Student: The site on this target, subunit L of bacterial dihydroxyacetone kinase, mixes greasy helical surface with arginines and lysines. How does a nanobody cover the first while satisfying the second?

Target sequence: MKKNLTTEEFIKILYVICDDIEKNKDYFSELDRATGDGDHGVTMSIGWTAVREKLVTLSDNLTFDKICMQVASSFLSAVGASAGPLYATALMRGGAKLKDLQSANASQIADFFEAAANGIKERGKAELGDKTMLDVWIPSAETIKKTSIDEEDIIEILEQGALKANQAMQSTKEMLSKKGRSSKLGERSKGHIDPGAASSAMIINTFFEAIKKLDSI

Starting nanobody: QVQLVESGGGLVQAGGSLRLSCTASGYTENFDIAAWYRQAPGKERELVAAILDDGSTSYADSVKGRFTISRDNTKNTVSLQMDSLKPEDTAVYYCNAYALEDDDYDFSQFWGQGTQVTVSS

In silico complex, binder last:
């Protein structure tokens, strides 16, 4: 049972996310070619590479909110597309829930994901069903929050969040795009997984797998 | 055309204070995110402080406790109060802002031309 996540462990998880984004960038760009301009993987690679470089400079004594600020600023300054402001807002709002903490329990981790998902919703002005990254973040964060009411194991709440994220990502395949460039395609946007949903689900799943691996050591 | 104009830079002795201001022209709505960046000679541009439209703020560790970002939405102005200045704060300071560009789920990014801050020992 993993009752607490430390900032040291959080930084390690962020490194794993950076590496997994880089490994999967061509897949995200291939998904993006179906309805967009085929650069989602490149965009994510640019942003998470900047994060990876920033992580090398971080001290061991930072709080969650300060780590999130450094990650957010790196992503925001490197990425000119909408992913920049959306992820920066998610990190700043989520990090604010963990202000001044160096250790977080399951309830606090759930609050982080809830605030991050709500930040993405508010910044992007999207709704569920619009075929965006929000279609993953909101259902996943809600599932994590709901599970955390009666569950103290961080690995368990994140497992449920990751399962929901994968299901939600797949469900974007049947959605009609109502936001961004793909919204101009009408019915032609159906039949394809949203690239932003795919990268979002991978980030959430990587968070779960990384924390599970850290606990087994 | 949207233009961000910085002011308030200059030369100051260590331990002194400056207040930077950034005003948008050609844009009448509030920015979703506003920020101050800085770039010292030979270094990469780094985020100093950011402020969201709900008033939430974040600071680089190097300036926390010394710098305060604020915004005046009625004047579409973003300010950076810089106290207890150190020679290491010497840089060109840039205003940066992001705004949602209509309903297309896209953001426009804007940069100012920069204002020099020089802190002498």
């Amino acid at each position: 049972m993993k009752k607490n996540l430390t900032t040291e462990e959080f930084i390690k998880i962020l490194y794993v996310i950076c590496d997994d984004i880089e490994k999967n960038k061509d897949y995200f760009s291939e998904l993006d070619r179906a309805t967009g301009d085929g650069d989602h993987g490149v965009t994510m690679s640019i942003g998470w590479t900047a994060v990876r470089e920033k992580l090398v400079t971080l001290s061991d004594n930072l709080t969650f909110d300060k780590i999130c600020m450094q990650v957010a600023s790196s992503f925001l300054s490197a990425v000119g597309a909408s992913a920049g402001p959306l992820y920066a807002t998610a990190l700043m709002r989520g990090g604010a829930k963990l202000k001044d903490l160096q250790s977080a329990n399951a309830s606090q981790i759930a609050d982080f994901f809830e605030a991050a998902a709500n930040g993405i919703k508010e910044r992007g002005k999207a709704e569920l069903g619009d075929k965006t990254m929000l279609d993953v973040w909101i259902p996943s964060a809600e599932t994590i929050k709901k599970t955390s009411i009666d569950e103290e194991d961080i690995i368990e709440i994140l497992e449920q969040g990751a399962l929901k994220a994968n299901q939600a990502m797949q469900s974007t395949k049947e959605m009609l795009s109502k936001k961004g460039r793909s919204s101009k395609l009408g019915e032609r946007s159906k039949g394809h997984i949203d690239p932003g949903a795919a990268s979002s689900a991978m980030i959430i799943n990587t968070f779960f797998e990384a924390i599970k691996k850290l606990d087994s050591i | 055309q949207v233009q961000l104009v910085e002011s308030g830079g200059g030369l100051v002795q260590a331990g002194g204070s400056l207040r930077l201001s950034c005003t948008a022209s050609g844009y009448t709505e509030n920015f979703d995110i506003a920020a101050w960046y800085r770039q010292a000679p030979g270094k990469e541009r780094e985020l100093v402080a950011a402020i969201l439209d709900d008033g939430s703020t974040s600071y680089a560790d190097s300036v926390k406790g010394r710098f305060t970002i604020s915004r005046d939405n009625t004047k579409n102005t973003v300010s950076l109060q810089m106290d207890s200045l150190k020679p290491e704060d010497t840089a060109v300071y840039y205003c940066n802002a992001y705004a949602l560009e209509d309903d297309d789920y896209d953001f426009s990014q804007f940069w100012g031309q920069g204002t020099q801050v020089t802190v002498s020992s």

Tutor: Nonpolar surface generally suits close packing, while covered charges need polar partners. Every structure and outcome here is predicted, not measured. Numbering runs sequentially along each chain, with no antibody scheme. Each mutant is compared with the reference, the best design so far.

Student: What does T57S/D102E do to the starting nanobody?

Tutor: Neither T57 in CDR2 nor D102 in CDR3 holds a steady contact with the target. The mutant scores above the start and becomes the reference. S57 grazes target M69 and M92, E102 just reaches target K179, and binder D106 gains a hydrogen bond to the backbone of target S82. The longer acid may suit the nearby lysine, but neither substitution is isolated.

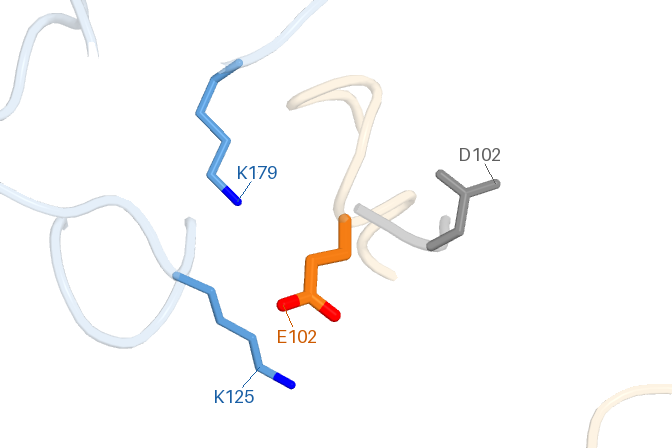
D102E near target K125 and K179, with the old side chain gray, the new one orange and target residues blue. In every panel, a dashed line is a polar contact in that particular model; some don't hold up in repeat predictions, and the text doesn't count them.

Student: And S56L, in CDR2?

Tutor: S56 makes no lasting contact. Leucine is predicted to stabilize the complex greatly, so this mutant is the new reference. L56 lies against target M69, M92, R93 and A96. It probably buries a nonpolar patch that the small, polar serine leaves uncovered.

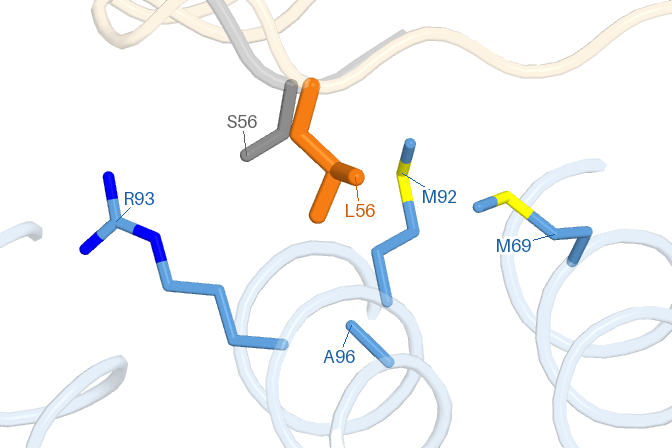
S56L with target M69, M92, R93 and A96.

Student: What about S57T/D103L?

Tutor: S57 brushes target M69, and D103 in CDR3 forms a backbone-to-backbone hydrogen bond with target G180. The pair scores below the reference. Neither new residue keeps a steady contact. Leucine has the same backbone groups as aspartate, so the lost bond suggests a change in loop shape, though restoring threonine may also cost something.

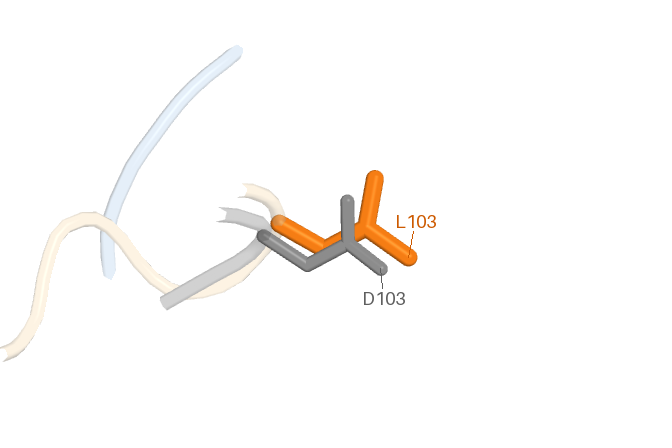
D103L, with no target residue close enough to be drawn.

Student: How does D53N/S57P fare?

Tutor: D53 in CDR2 forms salt bridges with target R93 and R123, while S57 lightly touches target M69. This mutant is predicted to destabilize the complex. N53 still hydrogen-bonds to the arginines, and P57 skims target M69 and M92. A neutral amide is probably a poorer partner for positive charges, although proline could also strain the loop.

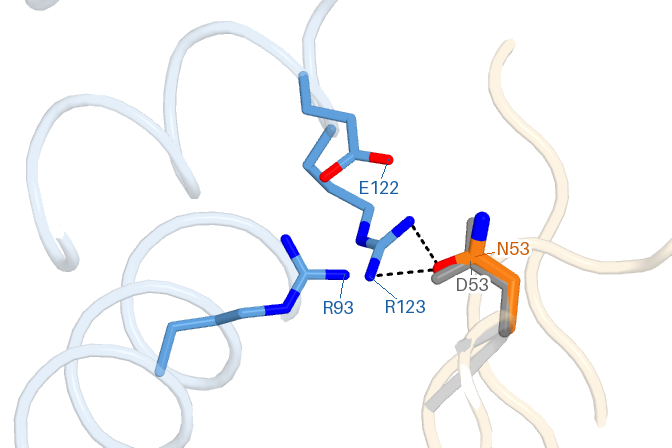
D53N with target R93, E122 and R123.

Student: Suppose the substitutions are D53Y/Y105H.

Tutor: Besides the salt bridges of D53, this involves Y105 in CDR3, which nestles among target L86, G124, A126, T132 and K179. The mutant scores far below the reference. The pose shifts, leaving Y53 only faintly touching target R123 and H105 just reaching target K179. Charge pairing and packing disappear together, so either loss could be responsible.

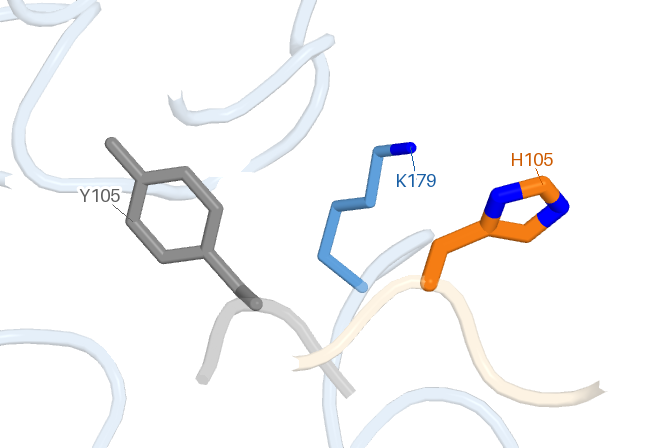
Y105H near target K179, with the old binder laid onto the new pose.

Student: And D53Y/Y105I?

Tutor: The same arginine-bound aspartate and well-packed tyrosine are replaced, and the complex is predicted to be strongly destabilized. Y53 rests on target R123 without a salt bridge. I105 contacts target A126, K179 and G180, but not L86, G124 or T132. A short, branched side chain seems unable to cover what the ring covers.

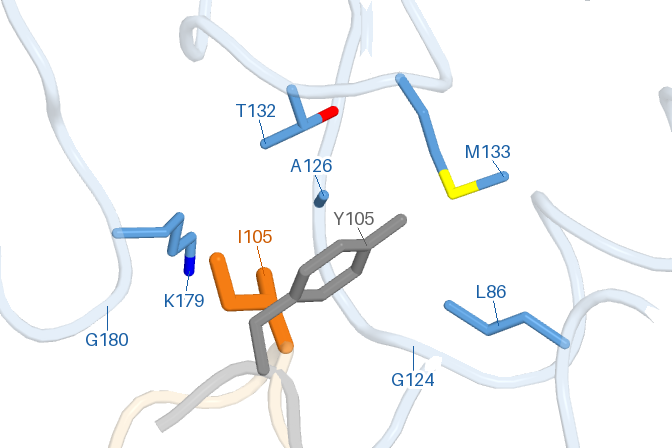
Y105I among target L86, G124, A126, T132, K179 and G180.

Student: What happens with D53Y alone?

Tutor: Here only the partner of target R93 and R123 changes. The mutant falls far below the reference, with Y53 hardly touching R123. This substitution is thus enough for a large loss, probably because a bulky neutral ring cannot balance the arginines. The two preceding mutants therefore say little about position 105.

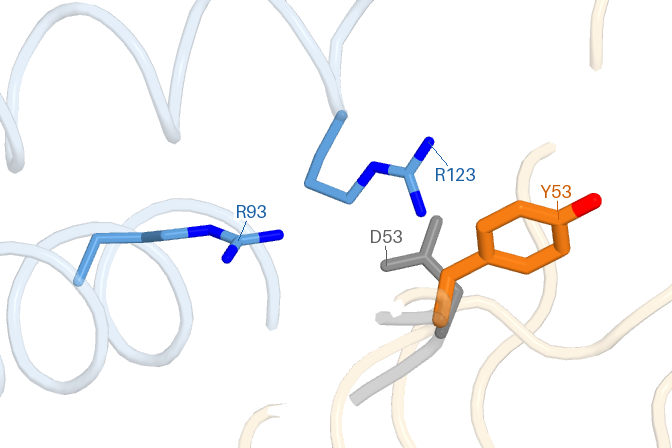
D53Y beside target R93 and R123.

Student: What about D106P, in CDR3?

Tutor: D106 hydrogen-bonds to the backbone of target S82. Proline is predicted to destabilize the complex severely. P106 only grazes S82, and neighboring binder Y105 slips off target A126 and T132. Proline lacks a polar side chain and restricts the backbone, so it likely both removes the bond and disturbs the tyrosine's seat.

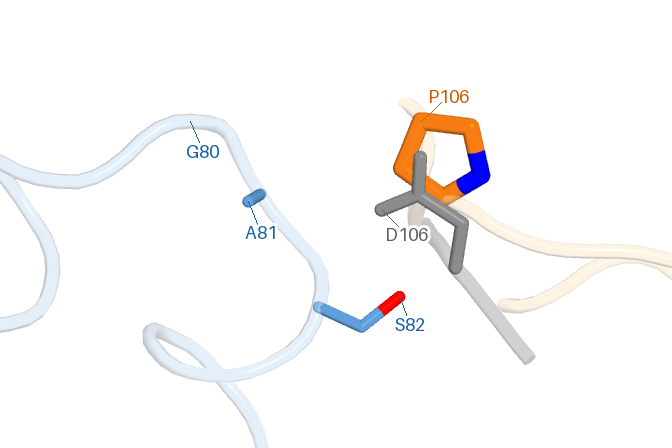
D106P near target G80, A81 and S82.

Student: How does D53N/D54P compare?

Tutor: D53 pairs with target R93 and R123, and its CDR2 neighbor D54 also pairs with R93. The mutant scores far below the reference. Backbone hydrogen bonds take the place of the salt bridges, linking N53 with R123 and P54 with R93. Removing both negative charges is a plausible cause, though proline's rigidity may contribute.

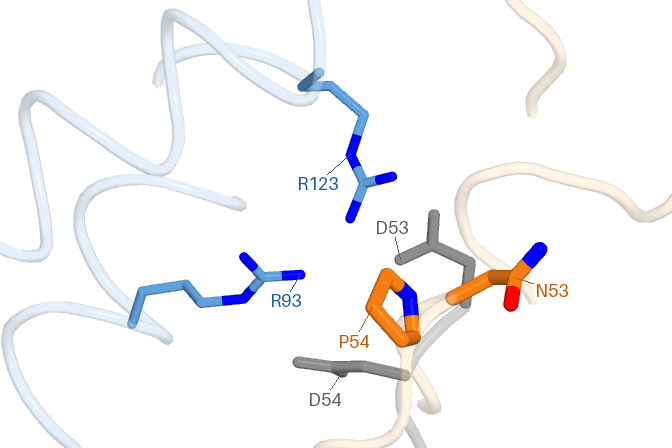
D53N/D54P with target R93 and R123.

Student: And S57A?

Tutor: S57 has only its light touch on target M69. Alanine scores about level with the reference, which stays in place. A57 brushes target M69 and M92, so the serine hydroxyl appears to add little.

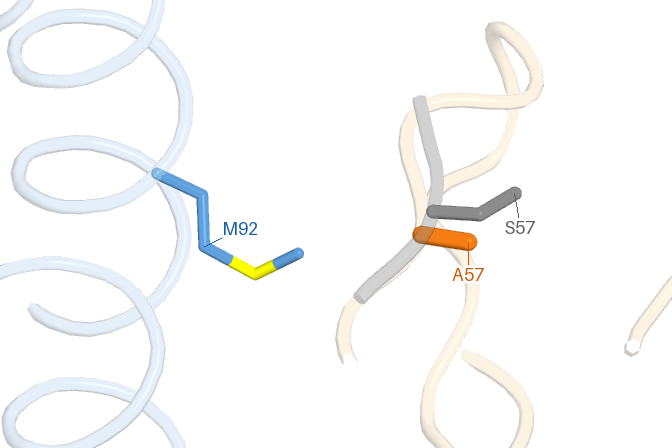
S57A near target M92.

Student: What does Y105T do?

Tutor: It replaces the ring lying against target L86, G124, A126, T132 and K179. The result is a score below the reference. T105 merely skims target S82 and G180. As the only substitution, it points to the value of the tyrosine, whose space threonine is probably too small to fill.

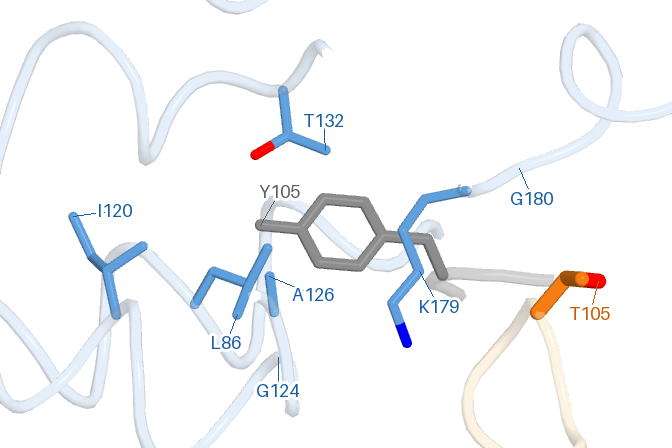
Y105T with target L86, G124, A126, T132, K179 and G180.

Student: What about L100M/D106S, both in CDR3?

Tutor: L100 leans on target G124 and K125, and D106 bonds to the backbone of target S82. Together the substitutions are predicted to destabilize the complex. M100 keeps only G124, S106 scarcely touches S82, and binder Y105 loses target A126. As with proline, replacing D106 goes with a missing bond and a looser tyrosine, but methionine may share the blame.

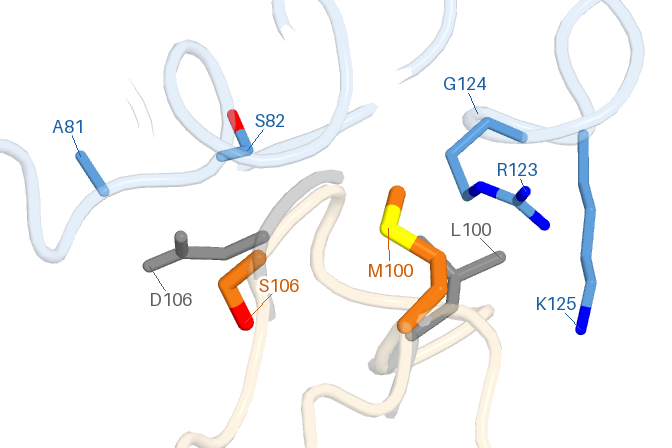
L100M/D106S with target S82, G124 and K125.

Student: How about a long, charged side chain, Y105R?

Tutor: The tyrosine again starts from its seat between target L86 and K179. Arginine scores below the reference. R105 hydrogen-bonds to target S183, but gives up the ring's packing and brings positive charge close to target K184. Length and a new hydrogen bond apparently do not replace an aromatic fit, and repulsion may add to the cost.

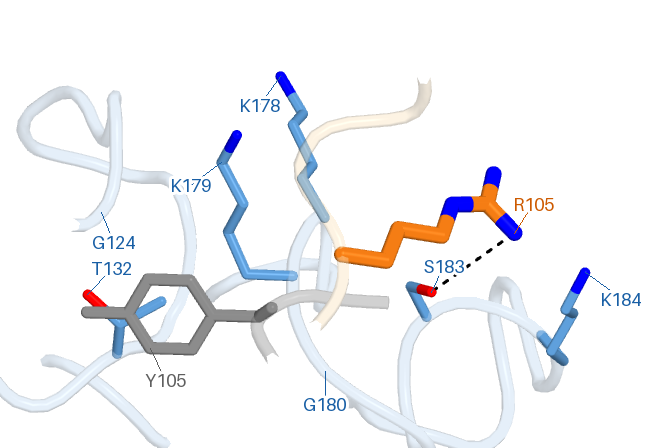
Y105R with target K179, G180, S183 and K184.

Student: And D53S/S57L?

Tutor: D53 holds target R93 and R123, while S57 sits at the edge of target M69. A large destabilization is predicted. S53 keeps a hydrogen bond to R123 alone, and L57 finds no steady partner. This fits a need for charge at binder position 53, although the leucine's effect cannot be separated.

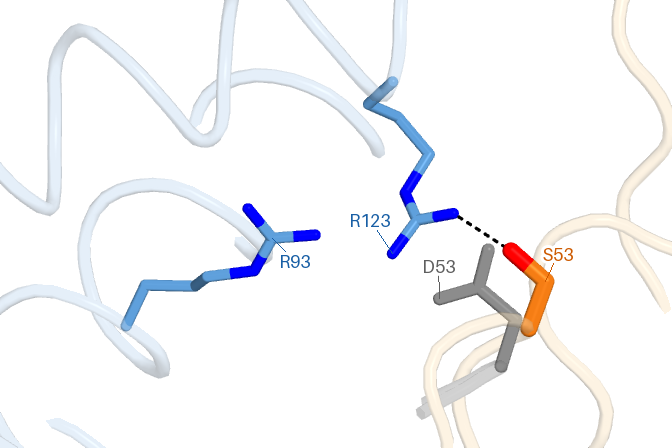
D53S beside target R93 and R123.

Student: What follows from I33E/D53W?

Tutor: I33 in CDR1 sits against target L76 and P85, and D53 pairs with the arginines. The mutant scores far below the reference. The prediction settles on no reliable pose, so new contacts cannot be assigned. On chemical grounds, putting a charge against nonpolar surface and an indole in place of an arginine-bound acid could each be costly.

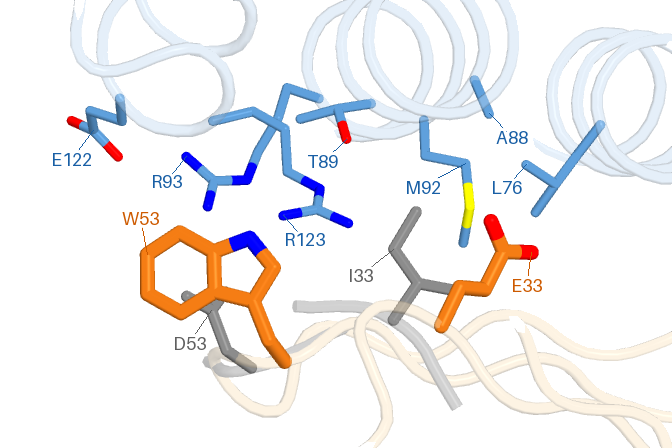
I33E/D53W with target L76, M92, R93 and R123.

Student: What about D32Q/Y105Q?

Tutor: D32 in CDR1 lies against target R123 and forms a salt bridge with it, while Y105 fills its place by target L86 and K179. This pair is predicted to destabilize the complex greatly. Q32 keeps the packing but offers only a hydrogen bond, and Q105 just brushes target S82 and G180. The lost charge and the lost ring may both matter.

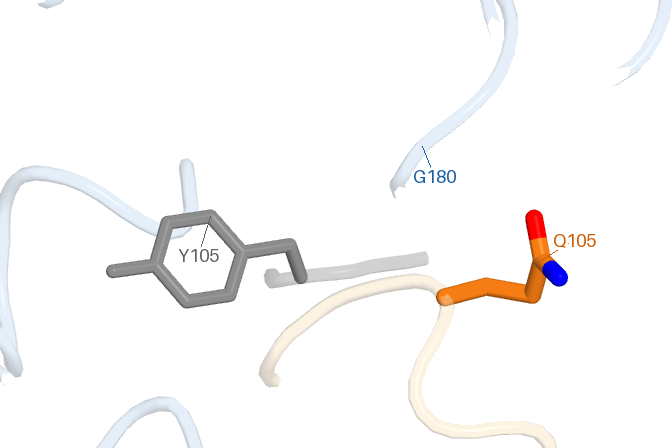
Y105Q near target G180, with the old binder laid onto the new pose.

Student: And the combination D53N/Y105H?

Tutor: D53 supplies its salt bridges to the arginines and Y105 its broad packing. The mutant lands far below the reference. N53 hydrogen-bonds to target R93 and R123, while H105 only grazes target S82, K179 and G180. Even these similar-looking replacements seem inadequate, one lacking the charge and the other offering a smaller, more polar ring, though their separate costs are unknown.

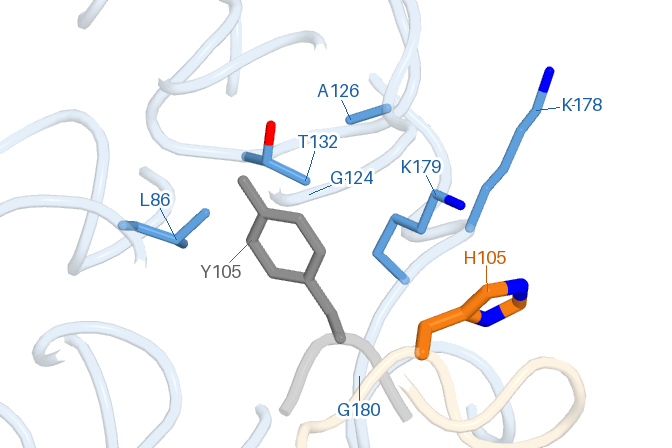
Y105H with target L86, G124, A126, T132, K179 and G180.

Student: How does L52Y/S108T fare?

Tutor: L52 in CDR2 rests on target M92, and S108 in CDR3 has no regular contact. The mutant scores above the reference and replaces it. Y52 covers target A88 as well as M92, while T108 still has no steady partner. Nearby, binder S58 gains target M92 and binder L47 gains target S77, although binder L56 loses target M69. The larger ring plausibly covers more helix surface, but the pairing prevents crediting it alone.

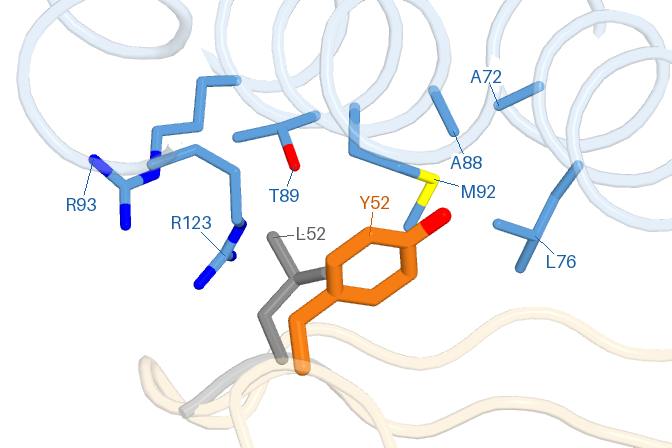
L52Y with target L76, A88, T89, M92 and R93.

Student: Which design is best overall?

Tutor: That one, carrying L52Y, S56L, T57S, D102E and S108T. It scores far above the start, and its interface is predicted with confidence.

Final nanobody: QVQLVESGGGLVQAGGSLRLSCTASGYTENFDIAAWYRQAPGKERELVAAIYDDGLSSYADSVKGRFTISRDNTKNTVSLQMDSLKPEDTAVYYCNAYALEEDDYDFTQFWGQGTQVTVSS

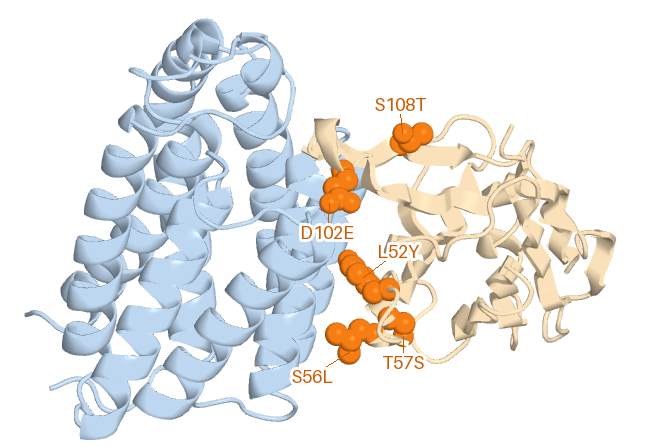
The whole final complex, with the target pale blue, the binder pale orange and side chains that differ from the start as orange spheres.

Student: So what does this target want from a binder?

Tutor: The predictions favor acids facing target R93 and R123. The evidence is clearest for binder D53, since every mutant replacing it scores lower; D32 and D54 join the same network but are changed only alongside other positions. Next to these charges, the predictions favor nonpolar cover: leucine at binder position 56 over target M92 and A96, and probably tyrosine at 52 over target A88 and M92. Position 57 accepts serine or alanine.

In CDR3, they favor tyrosine at 105, packed among target L86, G124, A126, T132 and K179, with aspartate at 106 bonding to the backbone of target S82. Binder E102 pairs with target K179 in the final model, though its own contribution is uncertain. Binder I33, Y98 and F107 cover the surface around target P85, but none is varied alone.

The predictions argue against neutralizing the acids that face the arginines, replacing Y105 with a smaller or positively charged side chain, and placing proline at 106. The favored direction is to keep those anchors and add packing where the binder leaves nonpolar helix surface uncovered.